Biochemist: The target is D-aminoacyl-tRNA deacylase from Bacillus cytotoxicus.

Target sequence: MRVVLQRSKEASVTVDGEIVGQIPFGLTLLVGITHEDTEQDAAYIAEKIANLRIFEDENGKMNHSILDVKGQVLSISQFTLYGDCRKGRRPNFMNAAKPDYAERLYDFFNEEIRKQGLHVETGKFGAMMDVSLVNDGPVTLIVESK

Starting antibody Fv: VH: QVQLQESGPGLVKPSETLSLTCTVSGFSLLDLIIHWVRQAPGKGLEWLGVIWGDVYTEYNTPFTSRLTISVDTSKNQFSLKLSSVTAADTAVYYCARYIEQALEHWGQGTLVTVSS VL: EIVLTQSPDFQSVTPKEKVTITCRASQSISSYLHWYQQKPDQSPKLLIKHASELQSGIPSRFSGSGSGTDFTLTINSLEAEDAATYYCQQSQSDEKTFGQGTKLEIK

Modelled complex:
Amino acid sequence: MRVVLQRSKEASVTVDGEIVGQIPFGLTLLVGITHEDTEQDAAYIAEKIANLRIFEDENGKMNHSILDVKGQVLSISQFTLYGDCRKGRRPNFMNAAKPDYAERLYDFFNEEIRKQGLHVETGKFGAMMDVSLVNDGPVTLIVESK
Amino acid sequence: QVQLQESGPGLVKPSETLSLTCTVSGFSLLDLIIHWVRQAPGKGLEWLGVIWGDVYTEYNTPFTSRLTISVDTSKNQFSLKLSSVTAADTAVYYCARYIEQALEHWGQGTLVTVSS
Amino acid sequence: EIVLTQSPDFQSVTPKEKVTITCRASQSISSYLHWYQQKPDQSPKLLIKHASELQSGIPSRFSGSGSGTDFTLTINSLEAEDAATYYCQQSQSDEKTFGQGTKLEIK
Repeated sequence: MRVVLQRSKEASVTVDGEIVGQIPFGLTLLVGITHEDTEQDAAYIAEKIANLRIFEDENGKMNHSILDVKGQVLSISQFTLYGDCRKGRRPNFMNAAKPDYAERLYDFFNEEIRKQGLHVETGKFGAMMDVSLVNDGPVTLIVESK
Repeated sequence: QVQLQESGPGLVKPSETLSLTCTVSGFSLLDLIIHWVRQAPGKGLEWLGVIWGDVYTEYNTPFTSRLTISVDTSKNQFSLKLSSVTAADTAVYYCARYIEQALEHWGQGTLVTVSS
Repeated sequence: EIVLTQSPDFQSVTPKEKVTITCRASQSISSYLHWYQQKPDQSPKLLIKHASELQSGIPSRFSGSGSGTDFTLTINSLEAEDAATYYCQQSQSDEKTFGQGTKLEIK
């Protein structure tokens, strides 16, 4: 399971011209799932993201987690994170999970983040989504299981 | 804002191959999850299969030997081919877009008649 | 294969009456059950997804309930435009299936 995490000021996701998820600040996640991923992988990453110390304290040091600063999460499904670009001009997506499995694991992942005490806003799985954010920092990390 | 439009031959002879296209307006066909569903005259809905981008397909078991679902990103089209057709394959054929496990957007459908 | 059995197959109803349509699954499908309306010569239209989530633009007289194997679509005060065929559909398995349909006609 692979998550691209961006520390975000205001962020939102729009489907068919309407905002379906929005946060005032926190983290925007792009979540990629493969056919090999499990609930254990999702739970591991959810706990890790909740506890990463990537927010500045009063001294300007990254000692605070998203929990400490009471940030919110915008979670977006993104199967193209497993696109293999090493050959040709067309990405290869052979490791993508089945749609139903991917969505259910993605929903499980979001609920695991909520169990950490975080508010989670989402897009619509399978919809075309316009994601808007201001990266705060910038701070961008890739968090993977295994 | 997603628009789906099925297109097909209208009439197909028995034993030949039925070929349909579903044209989709959108930026990335590889992100789309498209299902194919048919409805024989006066009958209920029958699920045929699903495609997700060009990486995943699943077919209804009775059709696995005859059915091919594919995508051509250069033409912004999904395609369905059904070989060795009989009169039992006469139906309205739909493509539909899957969002959050449900078929939220349906095309208008195209009638295919299998007749000599 | 997960079989969905709808009841009734057909019902003639008077406007303003409450209508109940059931869908029974041959095995548990959790809440992965969706309801569609199809009017003559039209494409199916999604009414409710995940057993009870009413879709945008669908009148509030429609509601859905249930989980596991037993599901219900309710129309609280039937309107003339509700004359249609209604289908349930499950997404629990890789192979999707529909119920056989329930046709509502106006008396």

All structures and binding effects discussed here are computed predictions rather than experimental measurements.

With each chain numbered sequentially, H: and L: marking the binder's heavy and light chains, and target residues unprefixed, the first trial is K to H at position L:96. What happens?

Structural biologist: The design is predicted to bind worse. L:K96, in CDR-L3, forms a salt bridge with the target's D100, whereas histidine offers a hydrogen bond. Some heavy-chain contacts disappear too. Histidine is mostly neutral, so the likely cost is losing a positive partner for that acid.

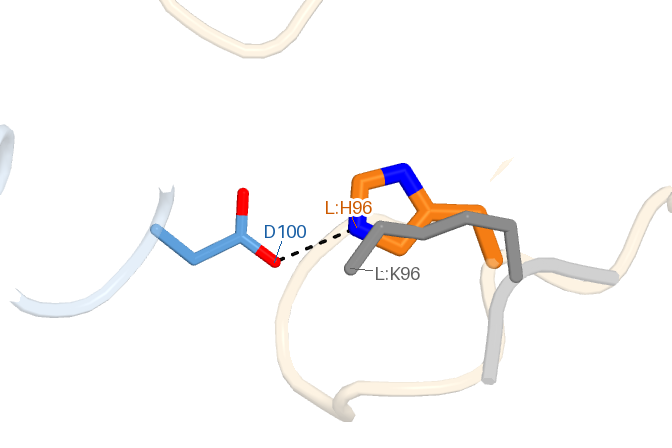
K to H at position L:96 beside D100, with the old side chain gray, the new one orange and target residues blue. Only one of the repeated predictions is pictured each time, with dashes for its possible hydrogen bonds; the description keeps to bonds found in a majority of the models.

Biochemist: What about I to W at position H:33, V to L at H:55 and I to L at H:99 together?

Structural biologist: Predicted affinity falls sharply. In the parent, meaning the best design so far, H:I33 rests against P99, H:V55 against F93, and H:I99 against K124 and A127. The variant cannot be placed reliably on the target, so there are no new contacts to inspect, and this trial cannot separate the mutations.

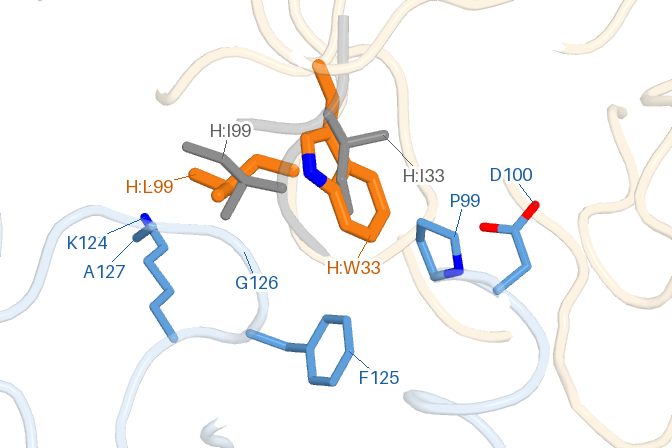
I to L at H:99 and I to W at H:33, with P99, K124, F125 and A127.

Biochemist: How does Q to L at position L:92 fare?

Structural biologist: It scores below the parent. This CDR-L3 residue hydrogen-bonds to R104 through its backbone, and leucine does the same. However, H:Q101 loses its own hydrogen bond to R104. The cost may therefore be indirect, and extra heavy-chain packing on F125 and G126 does not make up for it.

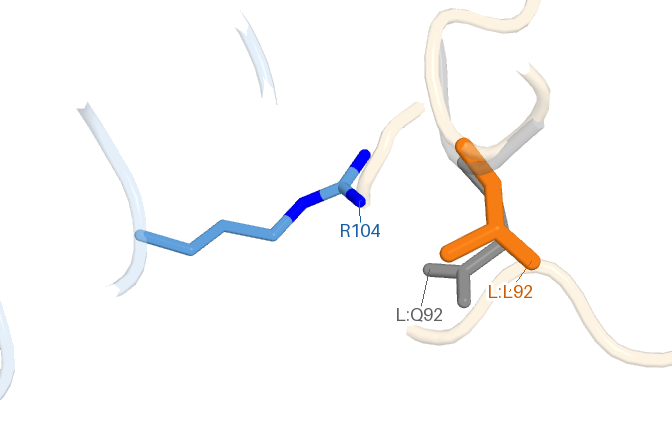
Q to L at position L:92, beside R104.

Biochemist: And G to K at position H:26, with W to V at H:52 and Y to K at H:98?

Structural biologist: That gives a large predicted loss. The parent's H:W52 lies against F79, K98, P99, A102 and F125, H:Y98 hydrogen-bonds to D100, and H:G26 grazes M128. Valine could hardly cover the same surface as tryptophan, but no dependable binding arrangement emerges, and either lysine could also be responsible.

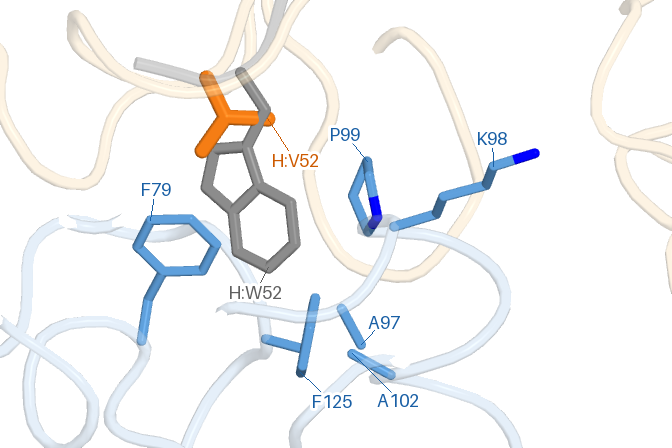
W to V at position H:52, among F79, K98, P99, A102 and F125.

Biochemist: What comes of D to F at position H:31, W to Q at H:52 and D to S at L:94?

Structural biologist: Predicted binding is about unchanged, so the parent stays. H:F31 settles against F79, T80 and M128, where aspartate made only glancing contact, and H:D54 gains a salt bridge with R90. Meanwhile, H:Q52 gives up the tryptophan's broad packing and L:S94 loses the salt bridge with K98. Gains and losses plausibly cancel.

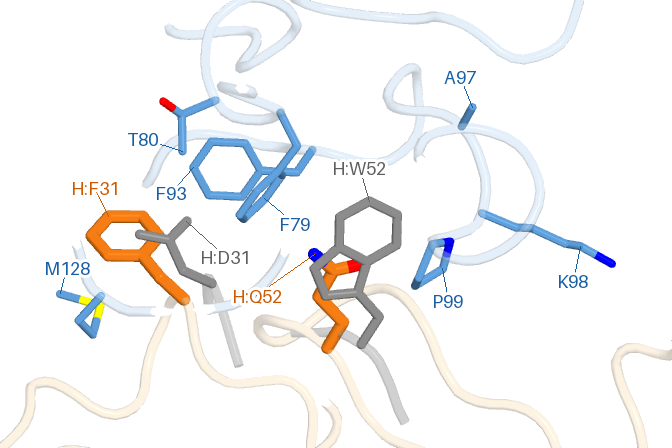
W to Q at H:52 and D to F at H:31, with F79, T80, P99 and M128.

Biochemist: Suppose the mutations are W to L at position H:52, Y to Q at H:98 and K to R at L:96?

Structural biologist: The variant scores level with the parent and is not kept. H:Q98 preserves the hydrogen bond to D100, and L:R96 the salt bridge, as expected of another positive side chain. H:L52 retains only P99 from the tryptophan's patch. The contacts do not explain why that reduced packing carries no net cost.

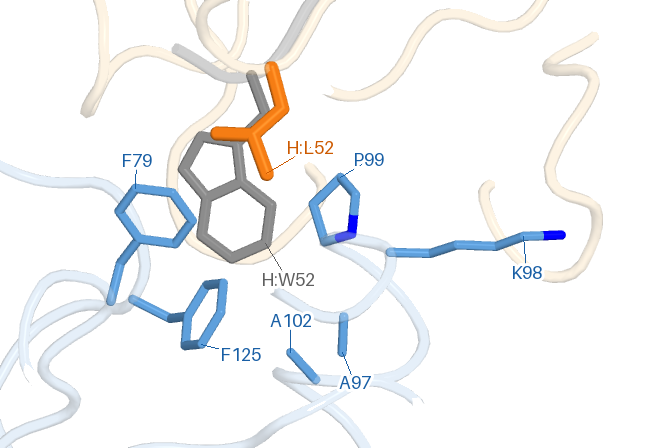
W to L at position H:52, with F79, K98, P99, A102 and F125.

Biochemist: What about V to K at position H:55, Q to H at H:101 and K to R at L:96?

Structural biologist: The modelled interaction gets much weaker. At stake are H:V55's contact with F93, H:Q101's bonds to E103 and R104, and L:K96's pairing with D100, but the variant has no trustworthy docked structure. L:R96 kept its salt bridge in the previous trial, which tentatively points to the other mutations or the combination.

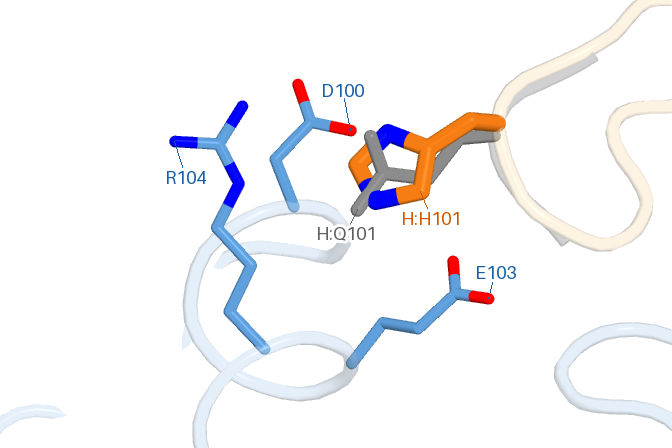
Q to H at position H:101, near D100, E103 and R104.

Biochemist: How does K to N at position L:96 do alone?

Structural biologist: It is predicted to bind worse. Short, neutral asparagine scarcely reaches D100, and the salt bridge goes, as does the one between H:E104 and K124. Together with the histidine result, this suggests that D100 favors a long, positively charged partner here.

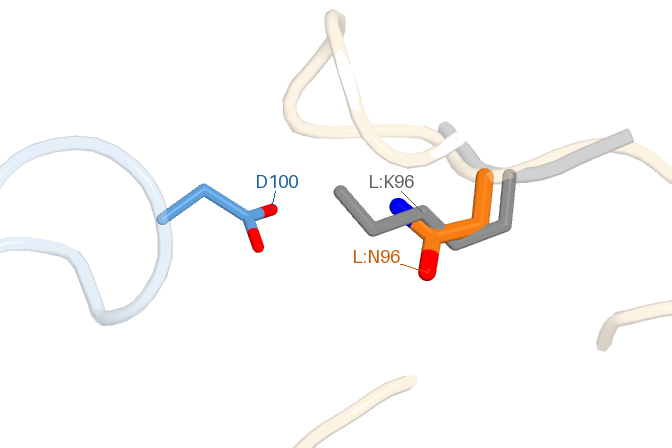
K to N at position L:96, beside D100.

Biochemist: And Y to Q at position L:32?

Structural biologist: Predicted affinity falls. The CDR-L1 tyrosine lies against R104, while glutamine finds no lasting target contact. Hydrogen bonds from L:S91 and H:Q101 to R104 also vanish, along with H:Q101's backbone bond to E103. The aromatic ring probably holds the flexible arginine where its other partners can reach it.

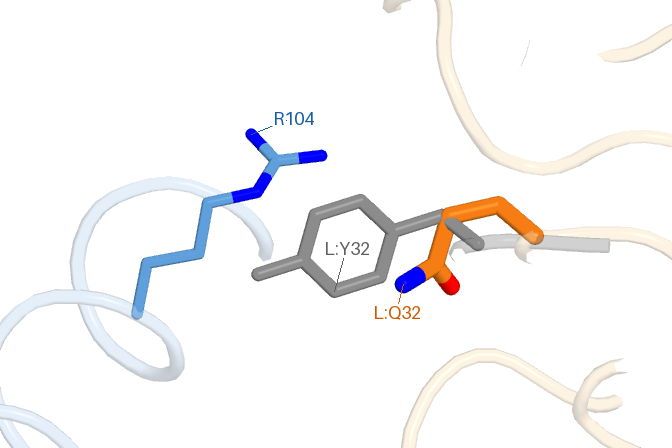
Y to Q at position L:32, beside R104.

Biochemist: What follows from Y to W at position H:56, Y to Q at H:98 and Q to F at H:101?

Structural biologist: This design is predicted to bind better and becomes the parent. H:W56 covers K98 and P99 as tyrosine did, and H:Q98 keeps the hydrogen bond to D100. H:F101 gives up glutamine's hydrogen bond to R104 but lies along D100, E103 and R104, retaining the backbone bond to E103. Charged side chains have carbon stretches that a ring can cover, which may help here, though no mutation can be credited individually.

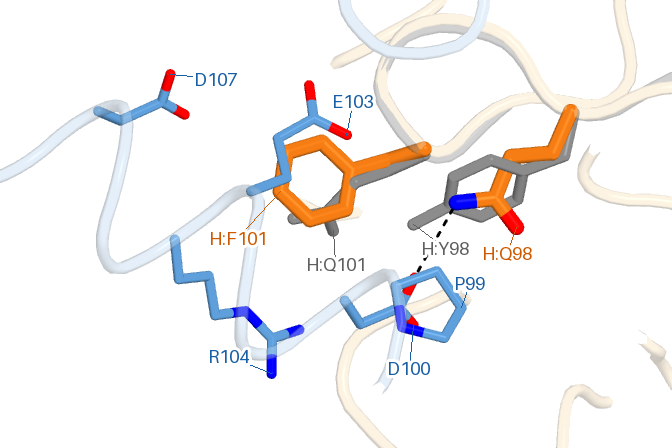
Q to F at H:101 and Y to Q at H:98, with P99, D100, E103 and R104.

Biochemist: On that parent, what does R to M at position H:97 do?

Structural biologist: The modelled interaction gets stronger, and the mutation is carried forward. Arginine hydrogen-bonded to the backbone of G126 and leaned on A127, whereas methionine only brushes G126, so the contacts do not explain the gain. One possibility is that partly burying arginine's charge cost more than its hydrogen bond repaid.

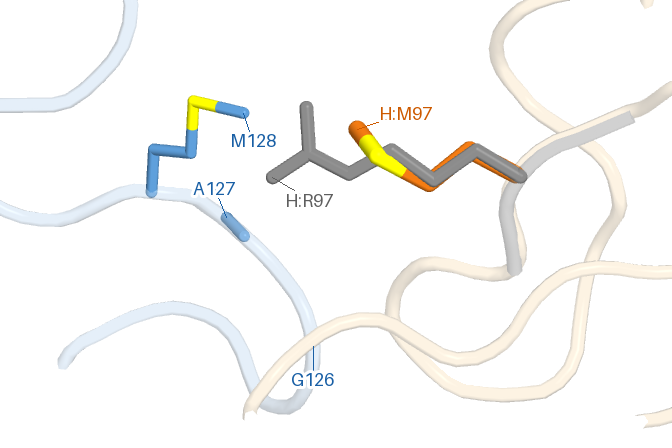
R to M at position H:97, near G126, A127 and M128.

Biochemist: What about V to L at position H:55 by itself?

Structural biologist: It scores far below the parent. Valine only skims M94 in this parent, yet with leucine the complex has no reliable arrangement. The CDR-H2 loop may need a compact side chain that branches close to the backbone. This mutation could also have contributed to the loss in the second trial.

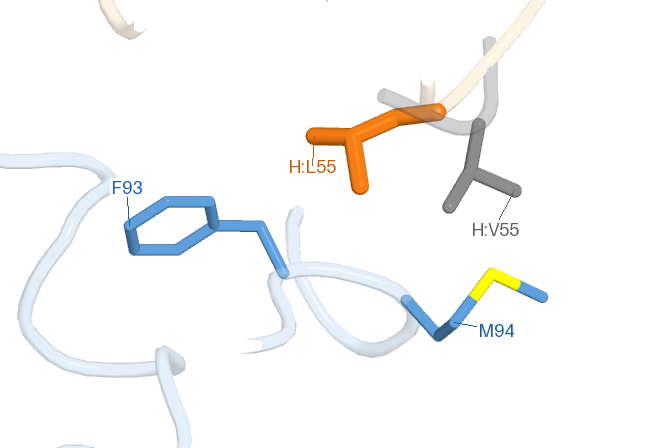
V to L at position H:55, near F93 and M94.

Biochemist: And D to G at position H:31?

Structural biologist: There is a slight predicted gain, enough to make this the parent. Aspartate sat at the fringe of Q78, F79, T80 and G126, and glycine lightly touches F79 and G126. No new bond appears. Removing an unpaired charge near F79, or allowing CDR-H1 more backbone freedom, might account for the small benefit.

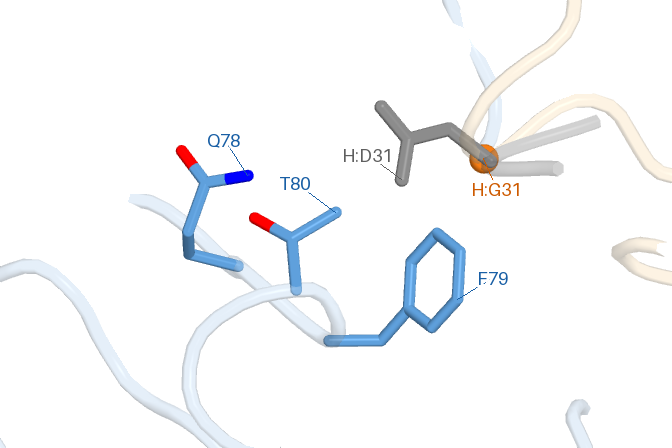
D to G at position H:31, near Q78, F79 and T80.

Biochemist: How does F to L at position H:101 compare?

Structural biologist: Predicted affinity holds about steady, so phenylalanine stays. Leucine still covers D100 and E103 and makes a backbone hydrogen bond to E103, although it no longer lies against R104, and H:W52 loses some packing. An aromatic ring therefore seems dispensable at H:101.

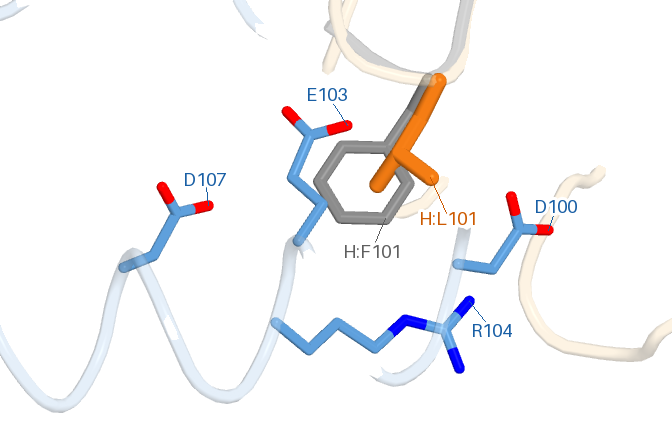
F to L at position H:101, with D100, E103, R104 and D107.

Biochemist: What happens with D to V at position H:54?

Structural biologist: The modelled interaction is essentially unchanged, and the mutation is not kept. Valine rests on F93, which aspartate hardly reached, while neighboring H:V55 trades M94 for F79. An added hydrophobic contact does not necessarily bring a net benefit, perhaps because the loop merely redistributes its packing.

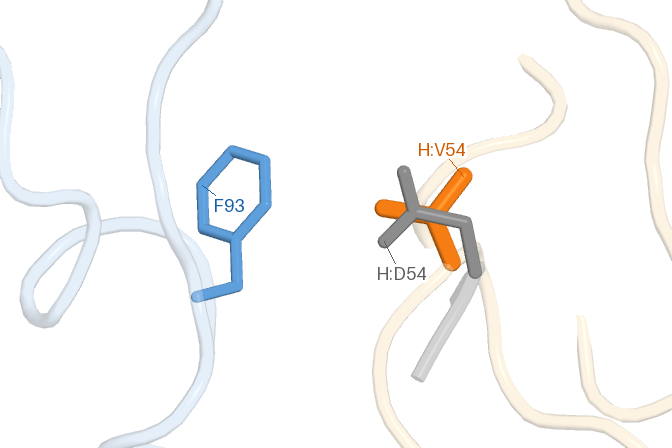
D to V at position H:54, beside F93.

Biochemist: And V to A at position H:55?

Structural biologist: That is a predicted loss. In the current parent, valine sits against F93 and M94, while alanine contacts F79 and F93. A lone methyl group probably fills the space less well. Since the larger leucine also scores below valine, the position appears to have a narrow preference for size and shape.

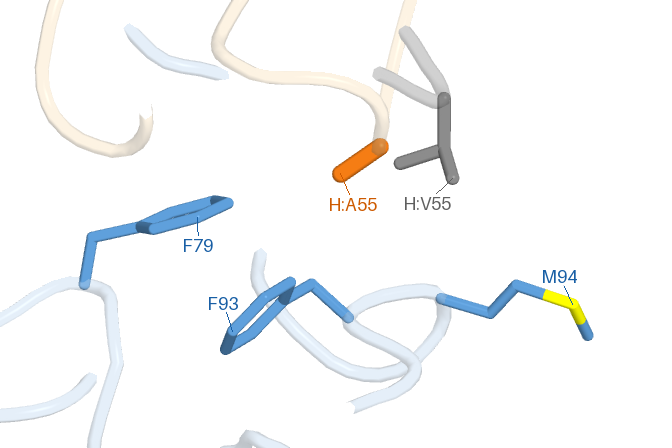
V to A at position H:55, with F79, F93 and M94.

Biochemist: What about F to Y at position H:27, W to Q at H:56 and F to H at H:101?

Structural biologist: The design scores about the same as the parent, which stays. H:Y27 hydrogen-bonds to D130, where phenylalanine only grazed M128. H:Q56 leaves K98 and P99 to bond with the target's H35 and the backbones of F93 and A96. H:H101 adds a hydrogen bond to D100 but stops covering R104. Meanwhile, H:W52 loses F79, A102 and F125. The new polar bonds seem only to offset the lost packing, perhaps because polar groups must shed water to form them.

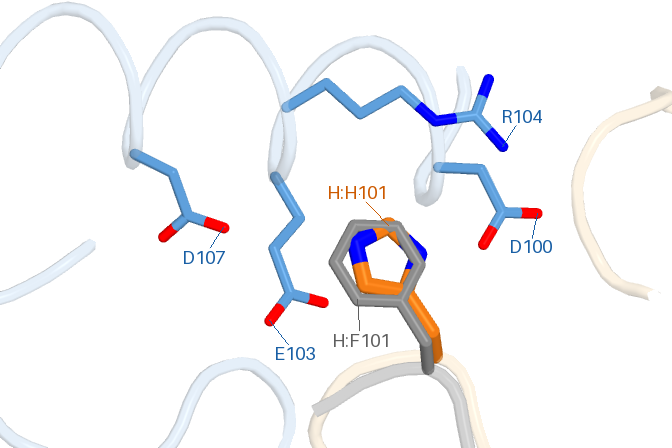
F to H at position H:101, with D100, E103, R104 and D107.

Biochemist: How do L to D at position H:30, W to S at H:56 and K to R at L:96 fare?

Structural biologist: Predicted affinity falls steeply, and the parent is retained. There, H:L30 lies against T80 and F93, H:W56 covers K98 and P99, and L:K96 pairs with D100. The variant's placement is too uncertain to read contacts from. Putting a charge beside F93 and removing a large ring are both plausible causes, but neither is isolated.

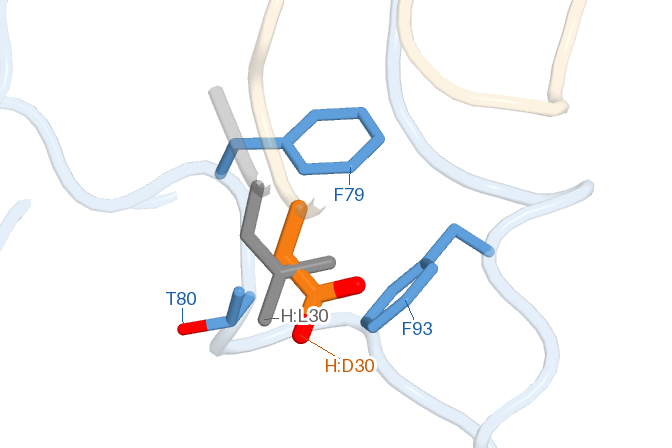
L to D at position H:30, near F79, T80 and F93.

Biochemist: Which design comes out best overall?

Structural biologist: The parent established in the thirteenth trial. It carries D to G at H:31, Y to W at H:56, R to M at H:97, Y to Q at H:98 and Q to F at H:101, with the light chain unchanged. It is predicted to bind far better than the start, with moderate confidence in the modelled interface.

Its sequence is: VH: QVQLQESGPGLVKPSETLSLTCTVSGFSLLGLIIHWVRQAPGKGLEWLGVIWGDVWTEYNTPFTSRLTISVDTSKNQFSLKLSSVTAADTAVYYCAMQIEFALEHWGQGTLVTVSS VL: EIVLTQSPDFQSVTPKEKVTITCRASQSISSYLHWYQQKPDQSPKLLIKHASELQSGIPSRFSGSGSGTDFTLTINSLEAEDAATYYCQQSQSDEKTFGQGTKLEIK

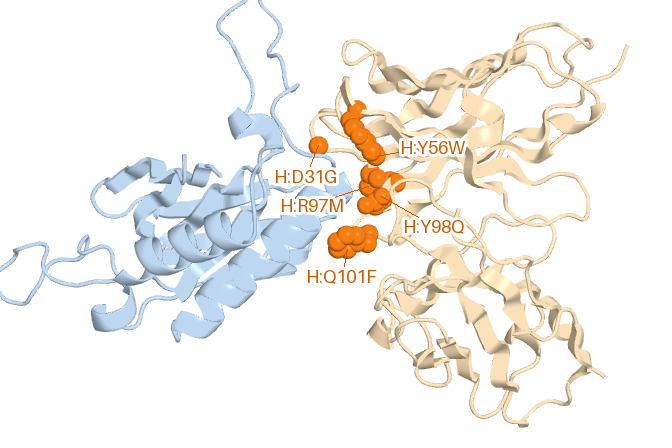
The whole final complex, with the target pale blue, the binder pale orange and side chains that differ from the start as orange spheres.

Biochemist: So what does this target want from a binder?

Structural biologist: Around the helix bearing D100 and R104, the predictions favor matched charges alongside packing. That means a positive residue at L:96 and a hydrogen-bonding one at H:98 for D100, tyrosine at L:32 against R104, and phenylalanine or leucine at H:101. L:D94 pairs with K98, while the backbones of L:S91 and L:Q92 hold R104.

Much of the remaining interface is hydrophobic. H:I33, H:W52 and H:W56 surround P99, with H:W52 extending to F79 and F125, though some combinations replace it without net loss. H:L30 and a compact valine at H:55 meet F93. H:I99 and H:L32 cover the loop from K124 to M128, where H:E100 bonds backbone to backbone with F125. Nearby, methionine is favored over arginine at H:97, and glycine slightly over aspartate at H:31.

The predictions argue against neutralizing L:96, removing the ring at L:32, placing leucine at L:92, or making H:55 either larger or smaller.